A phenylalanine in a helix of the target, flanked by two methionines, gives this site its greasy character, while an arginine and a lysine in a nearby loop offer positive charge. The target is a STAS/SEC14 domain-containing protein from Adhaeribacter, possibly a single domain of it, and the binder is a helical minibinder of 86 residues.

Target sequence: MIYFDKPFATIELEQENNLLVLTWHGFANSEEFQEARTKAVQLSRLHGIKRWVSNMKEMKAIRQADQEWSVNTWLPEFLTLNIEKWAIVVSDDMFNQMAMSSMMSKMRPRLPYPVEYFQDVNAARNWAVR

Starting binder: QTLYEQLEDLIIALADALDQADDDDDDDDDEIKDGMKLVDELFEIYKKENDEDDEDAQNIKRQVDVLNIEYEKYKKKKKKKKKKKQ

Co-folded model of the target and the binder:
Amino acid sequence: MIYFDKPFATIELEQENNLLVLTWHGFANSEEFQEARTKAVQLSRLHGIKRWVSNMKEMKAIRQADQEWSVNTWLPEFLTLNIEKWAIVVSDDMFNQMAMSSMMSKMRPRLPYPVEYFQDVNAARNWAVR
Amino acid sequence: QTLYEQLEDLIIALADALDQADDDDDDDDDEIKDGMKLVDELFEIYKKENDEDDEDAQNIKRQVDVLNIEYEKYKKKKKKKKKKKQ
């Protein structure tokens, strides 16, 4: 079921699988990026979601300020969710890949659960729900 | 808007233009070439005003380097298409 559907991102919940799928579409400016990430945390808290897929395959650059916001402001809220698995579908975009590498180098030591990378959203989803 | 932010905005816009460029539209080539020139000029100013060891300076340098890689790919793609039409 779709709970957020904007030109820059879509959030789907599969409540039977305790799963949130956040799909990014191209470039999101700071307002759009922060809106989608905040909404995903809110929906996860409301519905007791424990499994995440971040589908970044078509996602483009993430601004440096939004990378900093993610580590400093968003991550503390995300940690309250007690997520069990976080699957990430790697972007085809080199700017996104650099941004994700930089953010995860700072975030990964603070995450107490598996984070796995995939090239394909179906593989990511299948892993996250197991 | 800081010089970092101006560079970042220009890089994002050029990356998008490189992805969307119509192979048959030479007007895109001139706009992209002019934009790349502007990135180079602004980055030289940035380097004069900022320590190269600064984290922001390293971040924007990596972005400029990737943008240049994407531009070279674009130019090679255009050359191959023109040879094929001959």

Nothing here is measured: the structures are predicted, and each outcome comes from comparing modelled interfaces.

The binder meets the target with its first and third helices. The first reaches the target's Phe27, Lys60, Arg63, Gln64 and Phe95, and the third covers the target's Met94, Phe95 and Met98, with polar contacts to its Gln64 and Lys106. Every swap is in the binder, and each mutant is built on and compared with the working design, the best one so far.

The first mutant is p.Glu8Lys, in helix 1. Glu8 lies against the target's Arg63, forms a salt bridge with it and hydrogen-bonds to the backbone of the target's Gln64. The calculation strongly disfavors the swap. The mutant has no reliable placement on the target, plausibly because a positive side chain now faces the arginine and cannot accept the hydrogen bond.

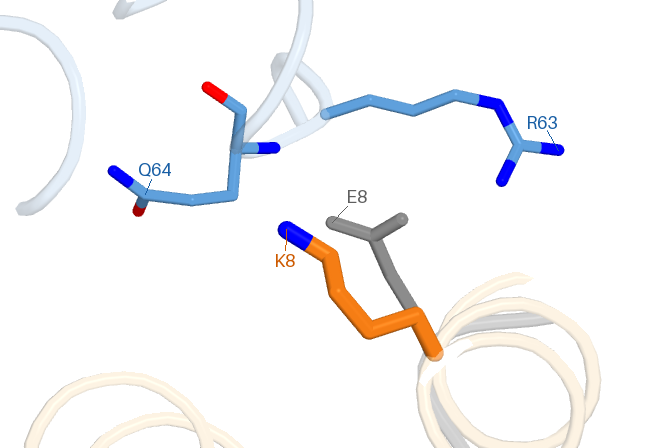
The swap p.Glu8Lys laid onto the earlier pose by the target's Arg63 and Gln64, with the old side chain gray, the new one orange and target residues blue. The close-ups each come from a single predicted structure, whose polar contacts are dashed; the description keeps to bonds found in a majority of the models.

With p.Glu8Ile, the same glutamate, partner to the target's Arg63 and Gln64, gives way to an uncharged, branched side chain. This too ranks far worse, and again the binder's position is uncertain. Isoleucine brings no charge repulsion, so losing the carboxylate's interactions seems enough to explain both results.

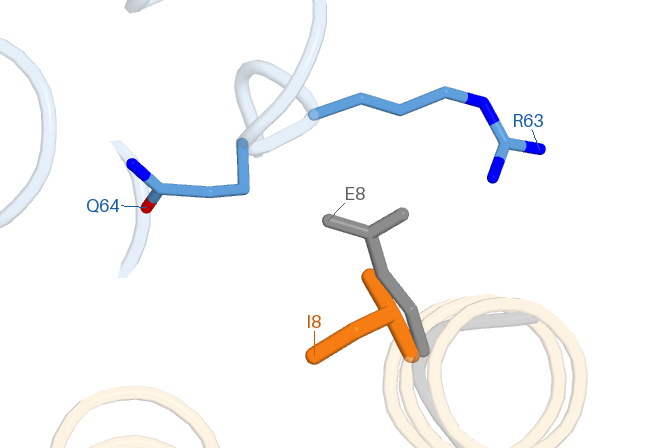
The swap p.Glu8Ile laid onto the earlier pose, beside the target's Arg63 and Gln64.

In helix 3, p.Val66Leu lengthens a residue that sits against the target's Met94, Phe95 and Met98. The mutant outperforms the start by a wide margin in silico and becomes the working design. Leucine keeps the same partners, and its extra carbon probably fills the space between them more snugly. Leucine also suits a helix better than valine does.

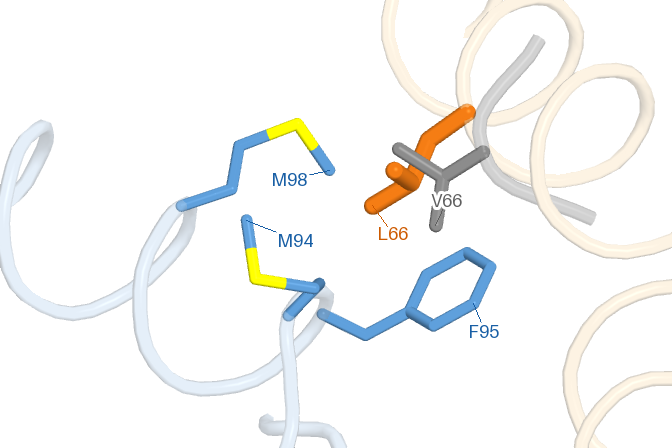
The swap p.Val66Leu with the target's Met94, Phe95 and Met98.

The swap p.Asp19Thr removes a helix 1 charge that pairs with the target's Lys60 but also lies near the target's Asp93. The ranking hardly moves, so Asp19 stays. Threonine only grazes the lysine, and giving up an attraction and a repulsion together may roughly cancel out.

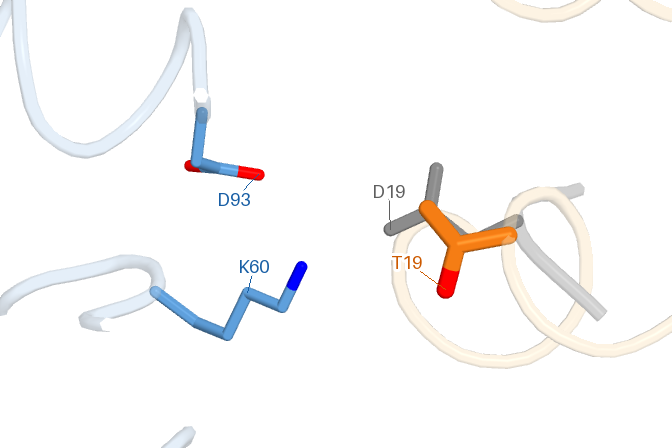
The swap p.Asp19Thr with the target's Lys60 and Asp93.

One mutant combines p.Ala15Ser in helix 1 with p.Arg62Lys in helix 3. Ala15 rests on the target's Phe95, and Arg62 brushes the target's Met98. The pair ranks worse and is dropped. Ser15 still meets the phenylalanine, and Lys62 lies more fully against the methionine. A hydroxyl may be unwelcome beside the aromatic ring, though this mutant alone cannot separate the swaps.

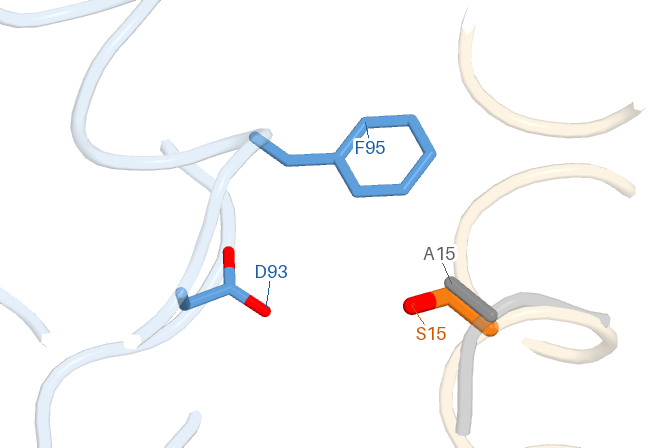
The swap p.Ala15Ser near the target's Asp93 and Phe95.

In helix 2, p.Leu38Glu puts a charge in place of a leucine that has no lasting contact with the target. The calculation favors it, and Glu38 joins the working design. The glutamate does not engage the target either, so the contacts leave the gain unexplained.

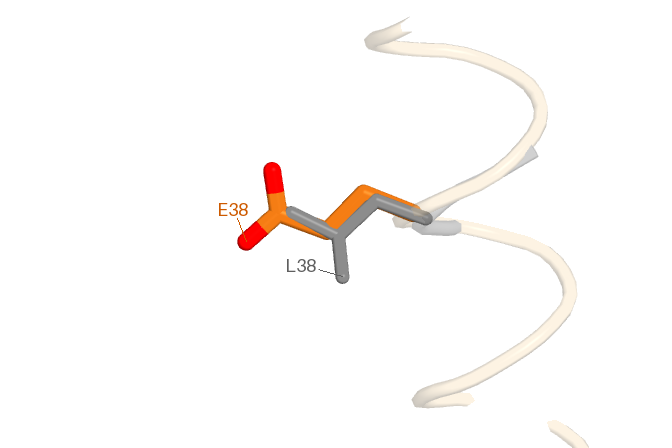
The swap p.Leu38Glu, with no target residue close enough to draw.

Both p.Asn59Gln and p.Leu66Tyr fall in helix 3. Asn59 touches and hydrogen-bonds to the target's Gln64, while Leu66 sits among the target's Met94, Phe95 and Met98. Together they underperform badly in silico and are not kept. Gln59 loses the hydrogen bond and only skims the target's Gln64, Gln67 and Ser102. Tyr66 keeps Met94 and Phe95 but loses Met98, and the binder's Gln63 likewise moves from Met98 to Phe95. The lost bond, an oversized ring or both could be responsible.

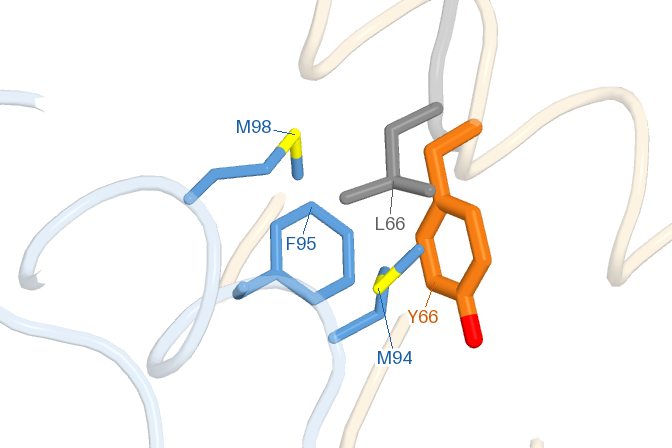
The swap p.Leu66Tyr with the target's Met94, Phe95 and Met98.

The next mutant pairs p.Asp16Leu in helix 1 with p.Glu70Tyr in helix 3. Asp16 has no consistent partner on the target, and Glu70 only just reaches the target's Met94 and Phe95. The mutant ranks better, and both swaps are carried forward.

Leu16 now lies against the target's Phe27 and Lys60. Tyr70 covers the target's Met94 and Phe95 and hydrogen-bonds to its Asp93 and the backbone of Met94. The binder's Ile12 gains the target's Ala61, and Arg62 settles onto the target's Met98, while the binder's Gln63 and Leu67 ease away from Met98 and Phe95, respectively. Trading underused acids for side chains that bury greasy surface probably helps, but neither swap can be credited alone.

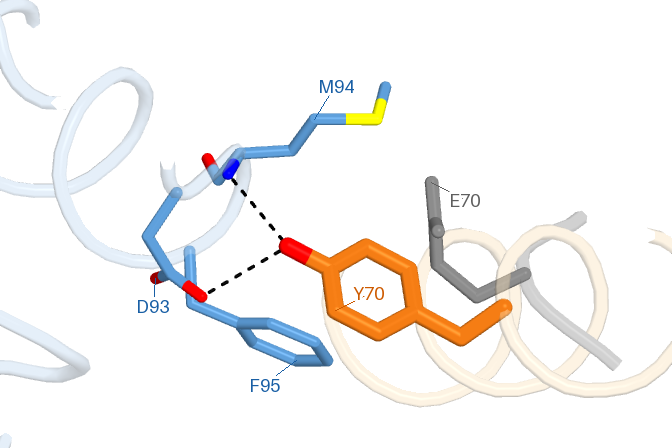
The swap p.Glu70Tyr with the target's Asp93, Met94 and Phe95.

The swaps p.Ile11Asn and p.Leu66Met come together. Ile11, in helix 1, touches the target's Phe95, which Leu66 also contacts along with the target's Met94 and Met98. This combination is heavily disfavored by the calculation. The binder shifts, neither new residue holds a contact with the target, and Asn59 loses its hydrogen bond to the target's Gln64. The binder's Asp19 and Asp56 move away from like charges, evidently without compensating. A polar amide at 11 and a more flexible chain at 66 may each loosen the hold on Phe95.

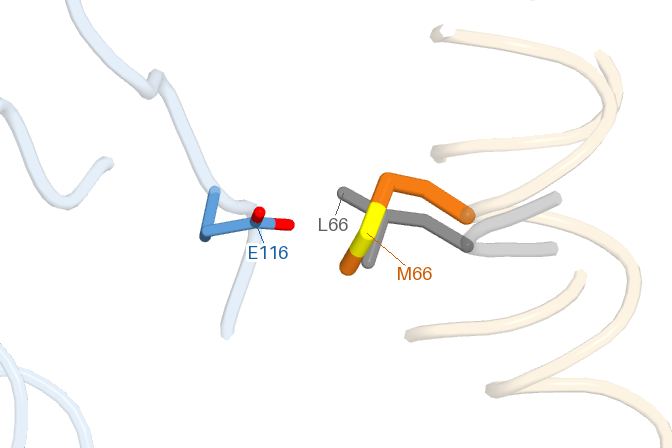
The swap p.Leu66Met, with the old binder laid onto the new pose and the target's Glu116 drawn.

The swap p.Ile60Met alters a helix 3 residue that does not engage the target. The mutant ranks level with the working design and is set aside. Methionine finds no partner either, and although the binder's Ile12 loses the target's Ala61, that contact appears to matter little.

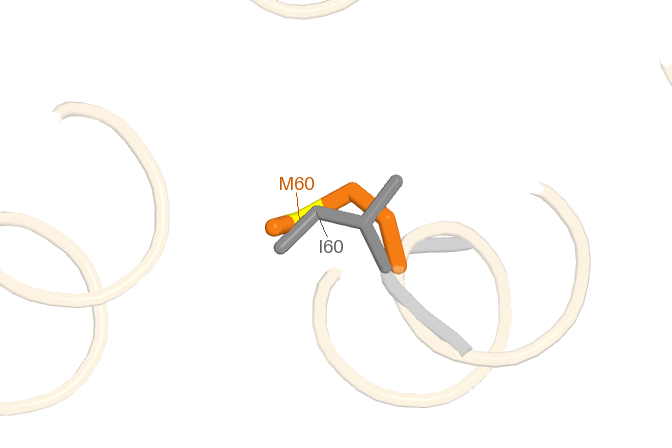
The swap p.Ile60Met, with no target residue in drawing range.

In helix 2, p.Asp40Ala removes an acid that has no regular target contact. The calculation is indifferent, and Asp40 remains. Alanine is equally uninvolved, which suggests the interface does not rely on this charge.

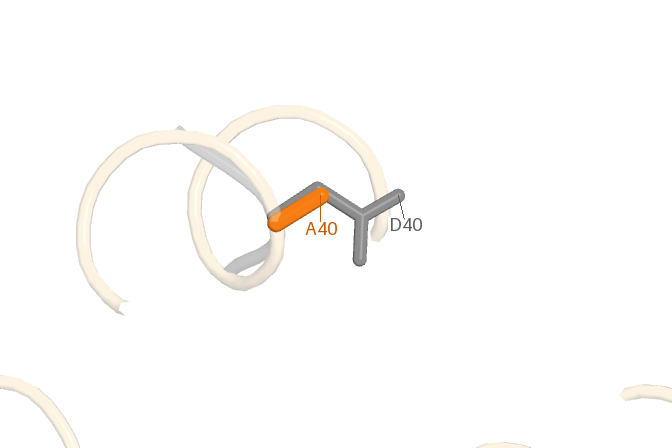
The swap p.Asp40Ala, with no target residue near enough to show.

With p.Arg62Gln, a residue now lying against the target's Met98 loses its charge. The result is about even, and the working design keeps arginine. Glutamine holds the same contact, and the binder's Gln63 gains the target's Phe95 and Met98 to no clear benefit. The methionine probably needs only the carbon stretch that both side chains offer.

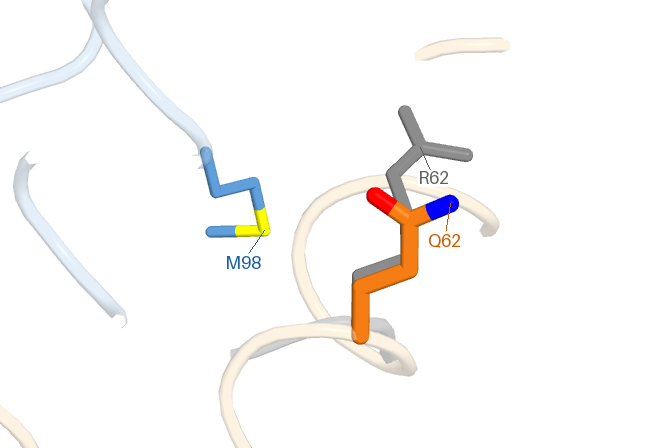
The swap p.Arg62Gln beside the target's Met98.

The swap p.Leu18Ile reshapes a helix 1 side chain that stays clear of the target. It ranks neither better nor worse and is not adopted. Isoleucine also makes no contact and is similarly greasy, so the interface likely sees little difference.

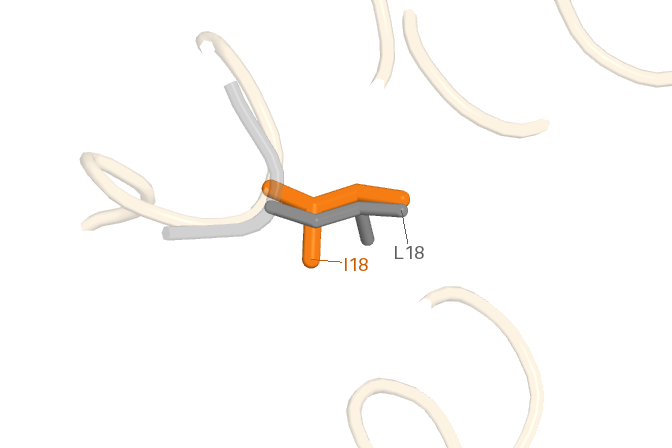
The swap p.Leu18Ile, with no target residue close enough to draw.

A charge reversal, p.Asp30Lys, falls on a helix 2 residue with no partner on the target. Performance in silico is essentially unchanged, and Asp30 stays. The lysine gains no contact, so the charge here seems unimportant to the modelled interface.

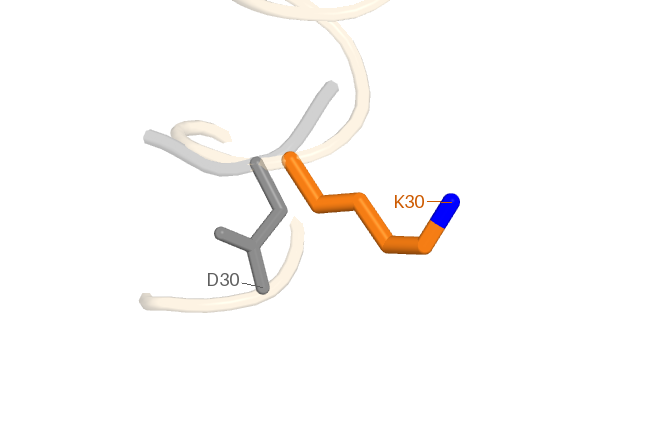
The swap p.Asp30Lys, with no target residue in drawing range.

In helix 3, p.Leu67Phe enlarges a residue that by now only grazes the target's Phe95. The mutant ranks far worse and is discarded. The new ring gains no firmer contact with Phe95, although the binder's Gln63 does. Farther off, the binder's Glu55 loses its salt bridge to the target's Lys106, and Asp19 and Asp56 draw away from the target's Asp93 and Glu68. These scattered changes suggest that the bulk disturbs how the helices sit.

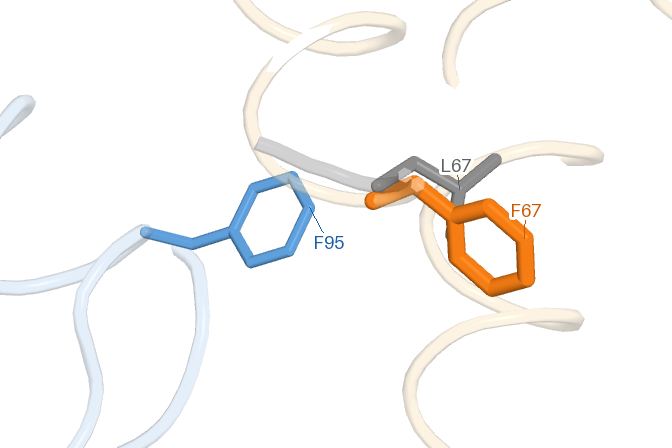
The swap p.Leu67Phe beside the target's Phe95.

Helix 1 takes both p.Glu8Tyr and p.Leu16Ile. Glu8 still holds the target's Arg63 and the backbone of its Gln64, and Leu16 rests against the target's Phe27 and Lys60. The calculation disfavors the pair sharply, and no trustworthy arrangement of the complex emerges. Losing the carboxylate is the likely cause, given the earlier swaps at position 8, but the effect of Ile16 remains unknown.

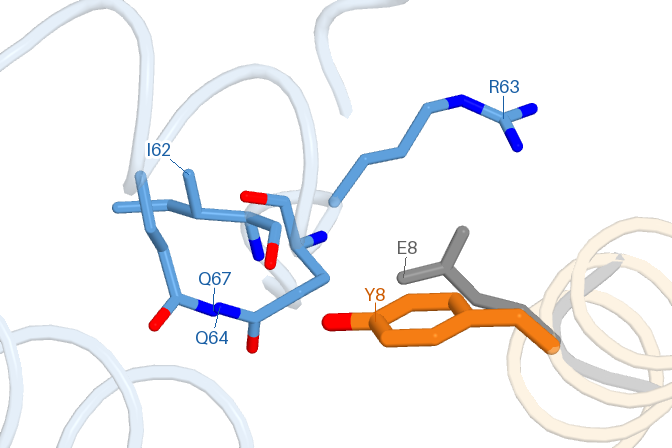
The swap p.Glu8Tyr laid onto the earlier pose, among the target's Ile62, Arg63, Gln64 and Gln67.

Now p.Arg62Lys appears alone, replacing the arginine that lies along the target's Met98. It ties with the working design and is not carried forward. Lysine keeps that contact, and the binder's Gln63 picks up the target's Phe95. This points to p.Ala15Ser as the liability in the earlier pair, although the surrounding design has changed since then.

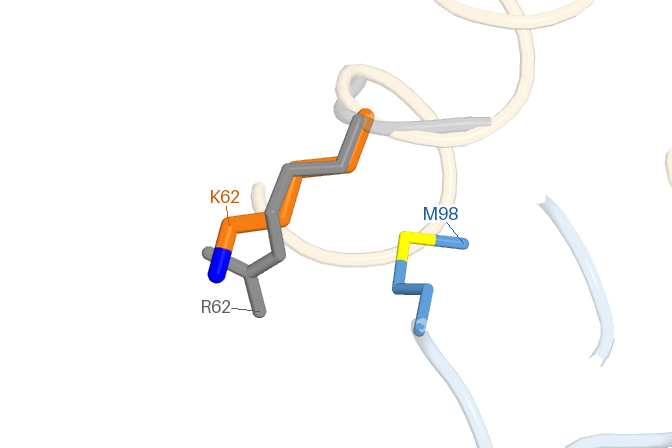
The swap p.Arg62Lys beside the target's Met98.

The swap p.Ile69Tyr puts a ring on helix 3 where isoleucine touches the target's Met94. The mutant underperforms in silico, so Ile69 stays. Tyrosine still meets the methionine, but the neighboring Tyr70 loses its hydrogen bond to the target's Asp93, and the binder's Asp19 also moves away from that aspartate. The larger side chain may nudge this end of the interface out of position.

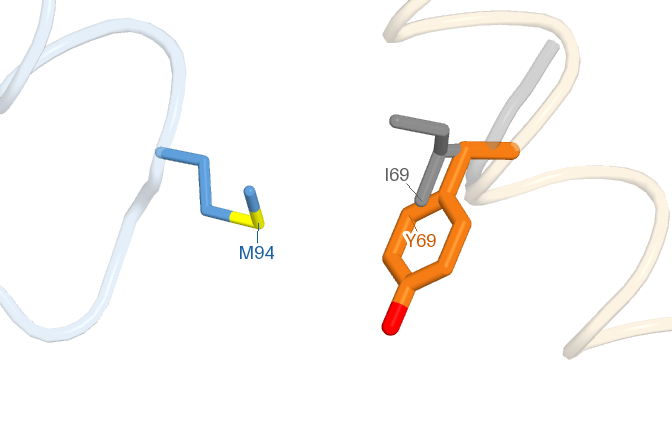
The swap p.Ile69Tyr beside the target's Met94.

Farther along helix 3, p.Lys73Ala trims a lysine in glancing contact with the target's Met94. The ranking stays about where it was, and the swap is not kept. Alanine no longer reaches the target, so that light touch probably contributes little.

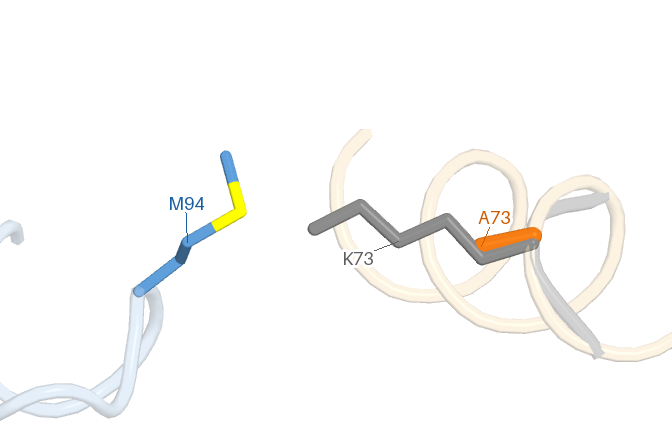
The swap p.Lys73Ala near the target's Met94.

The best design overall carries p.Asp16Leu, p.Leu38Glu, p.Val66Leu and p.Glu70Tyr. It ranks far better than the start, and its interface is predicted with confidence.

Final binder: QTLYEQLEDLIIALALALDQADDDDDDDDDEIKDGMKEVDELFEIYKKENDEDDEDAQNIKRQVDLLNIYYEKYKKKKKKKKKKKQ

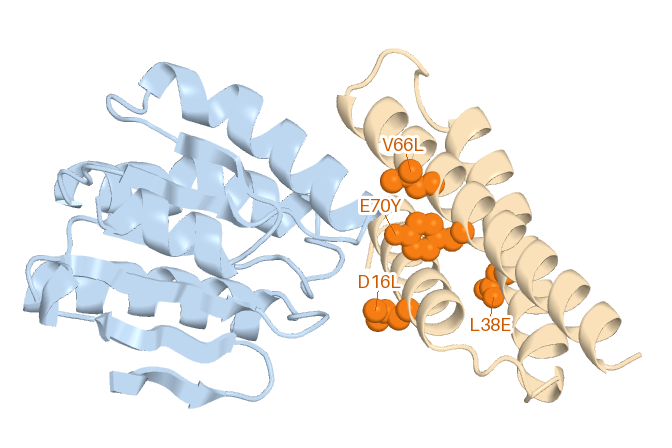
The final complex, with the target pale blue, the binder pale orange and side chains that differ from the start as orange spheres.

For this target, the predictions favor a binder that joins an acidic anchor to a closely fitted greasy surface. The anchor is Glu8, facing the target's Arg63 and the backbone of Gln64, with Asp9 sharing the arginine. Every mutant lacking Glu8 loses a dependable pose. The greasy surface centers on Leu66, preferred over valine against the target's Met94, Phe95 and Met98, with Ile11 and Ala15 also meeting Phe95.

Around these, the calculation favors Leu16 and Tyr70 as a pair: an aliphatic side chain beside Ile12 at the target's Phe27, and a hydrogen-bonding ring at the target's Asp93 and Met94. It also favors Glu38, for reasons the contacts do not reveal. Binder position 62 accepts arginine, lysine or glutamine, and positions 18, 19, 30, 40, 60 and 73 tolerate the swaps tried.

The predictions argue against aromatic bulk at binder positions 67 and 69. With less certainty, since these swaps come only in pairs, they also argue against polar side chains at 11 and 15, tyrosine or methionine at 66, and lengthening Asn59 at the cost of its hydrogen bond to the target's Gln64.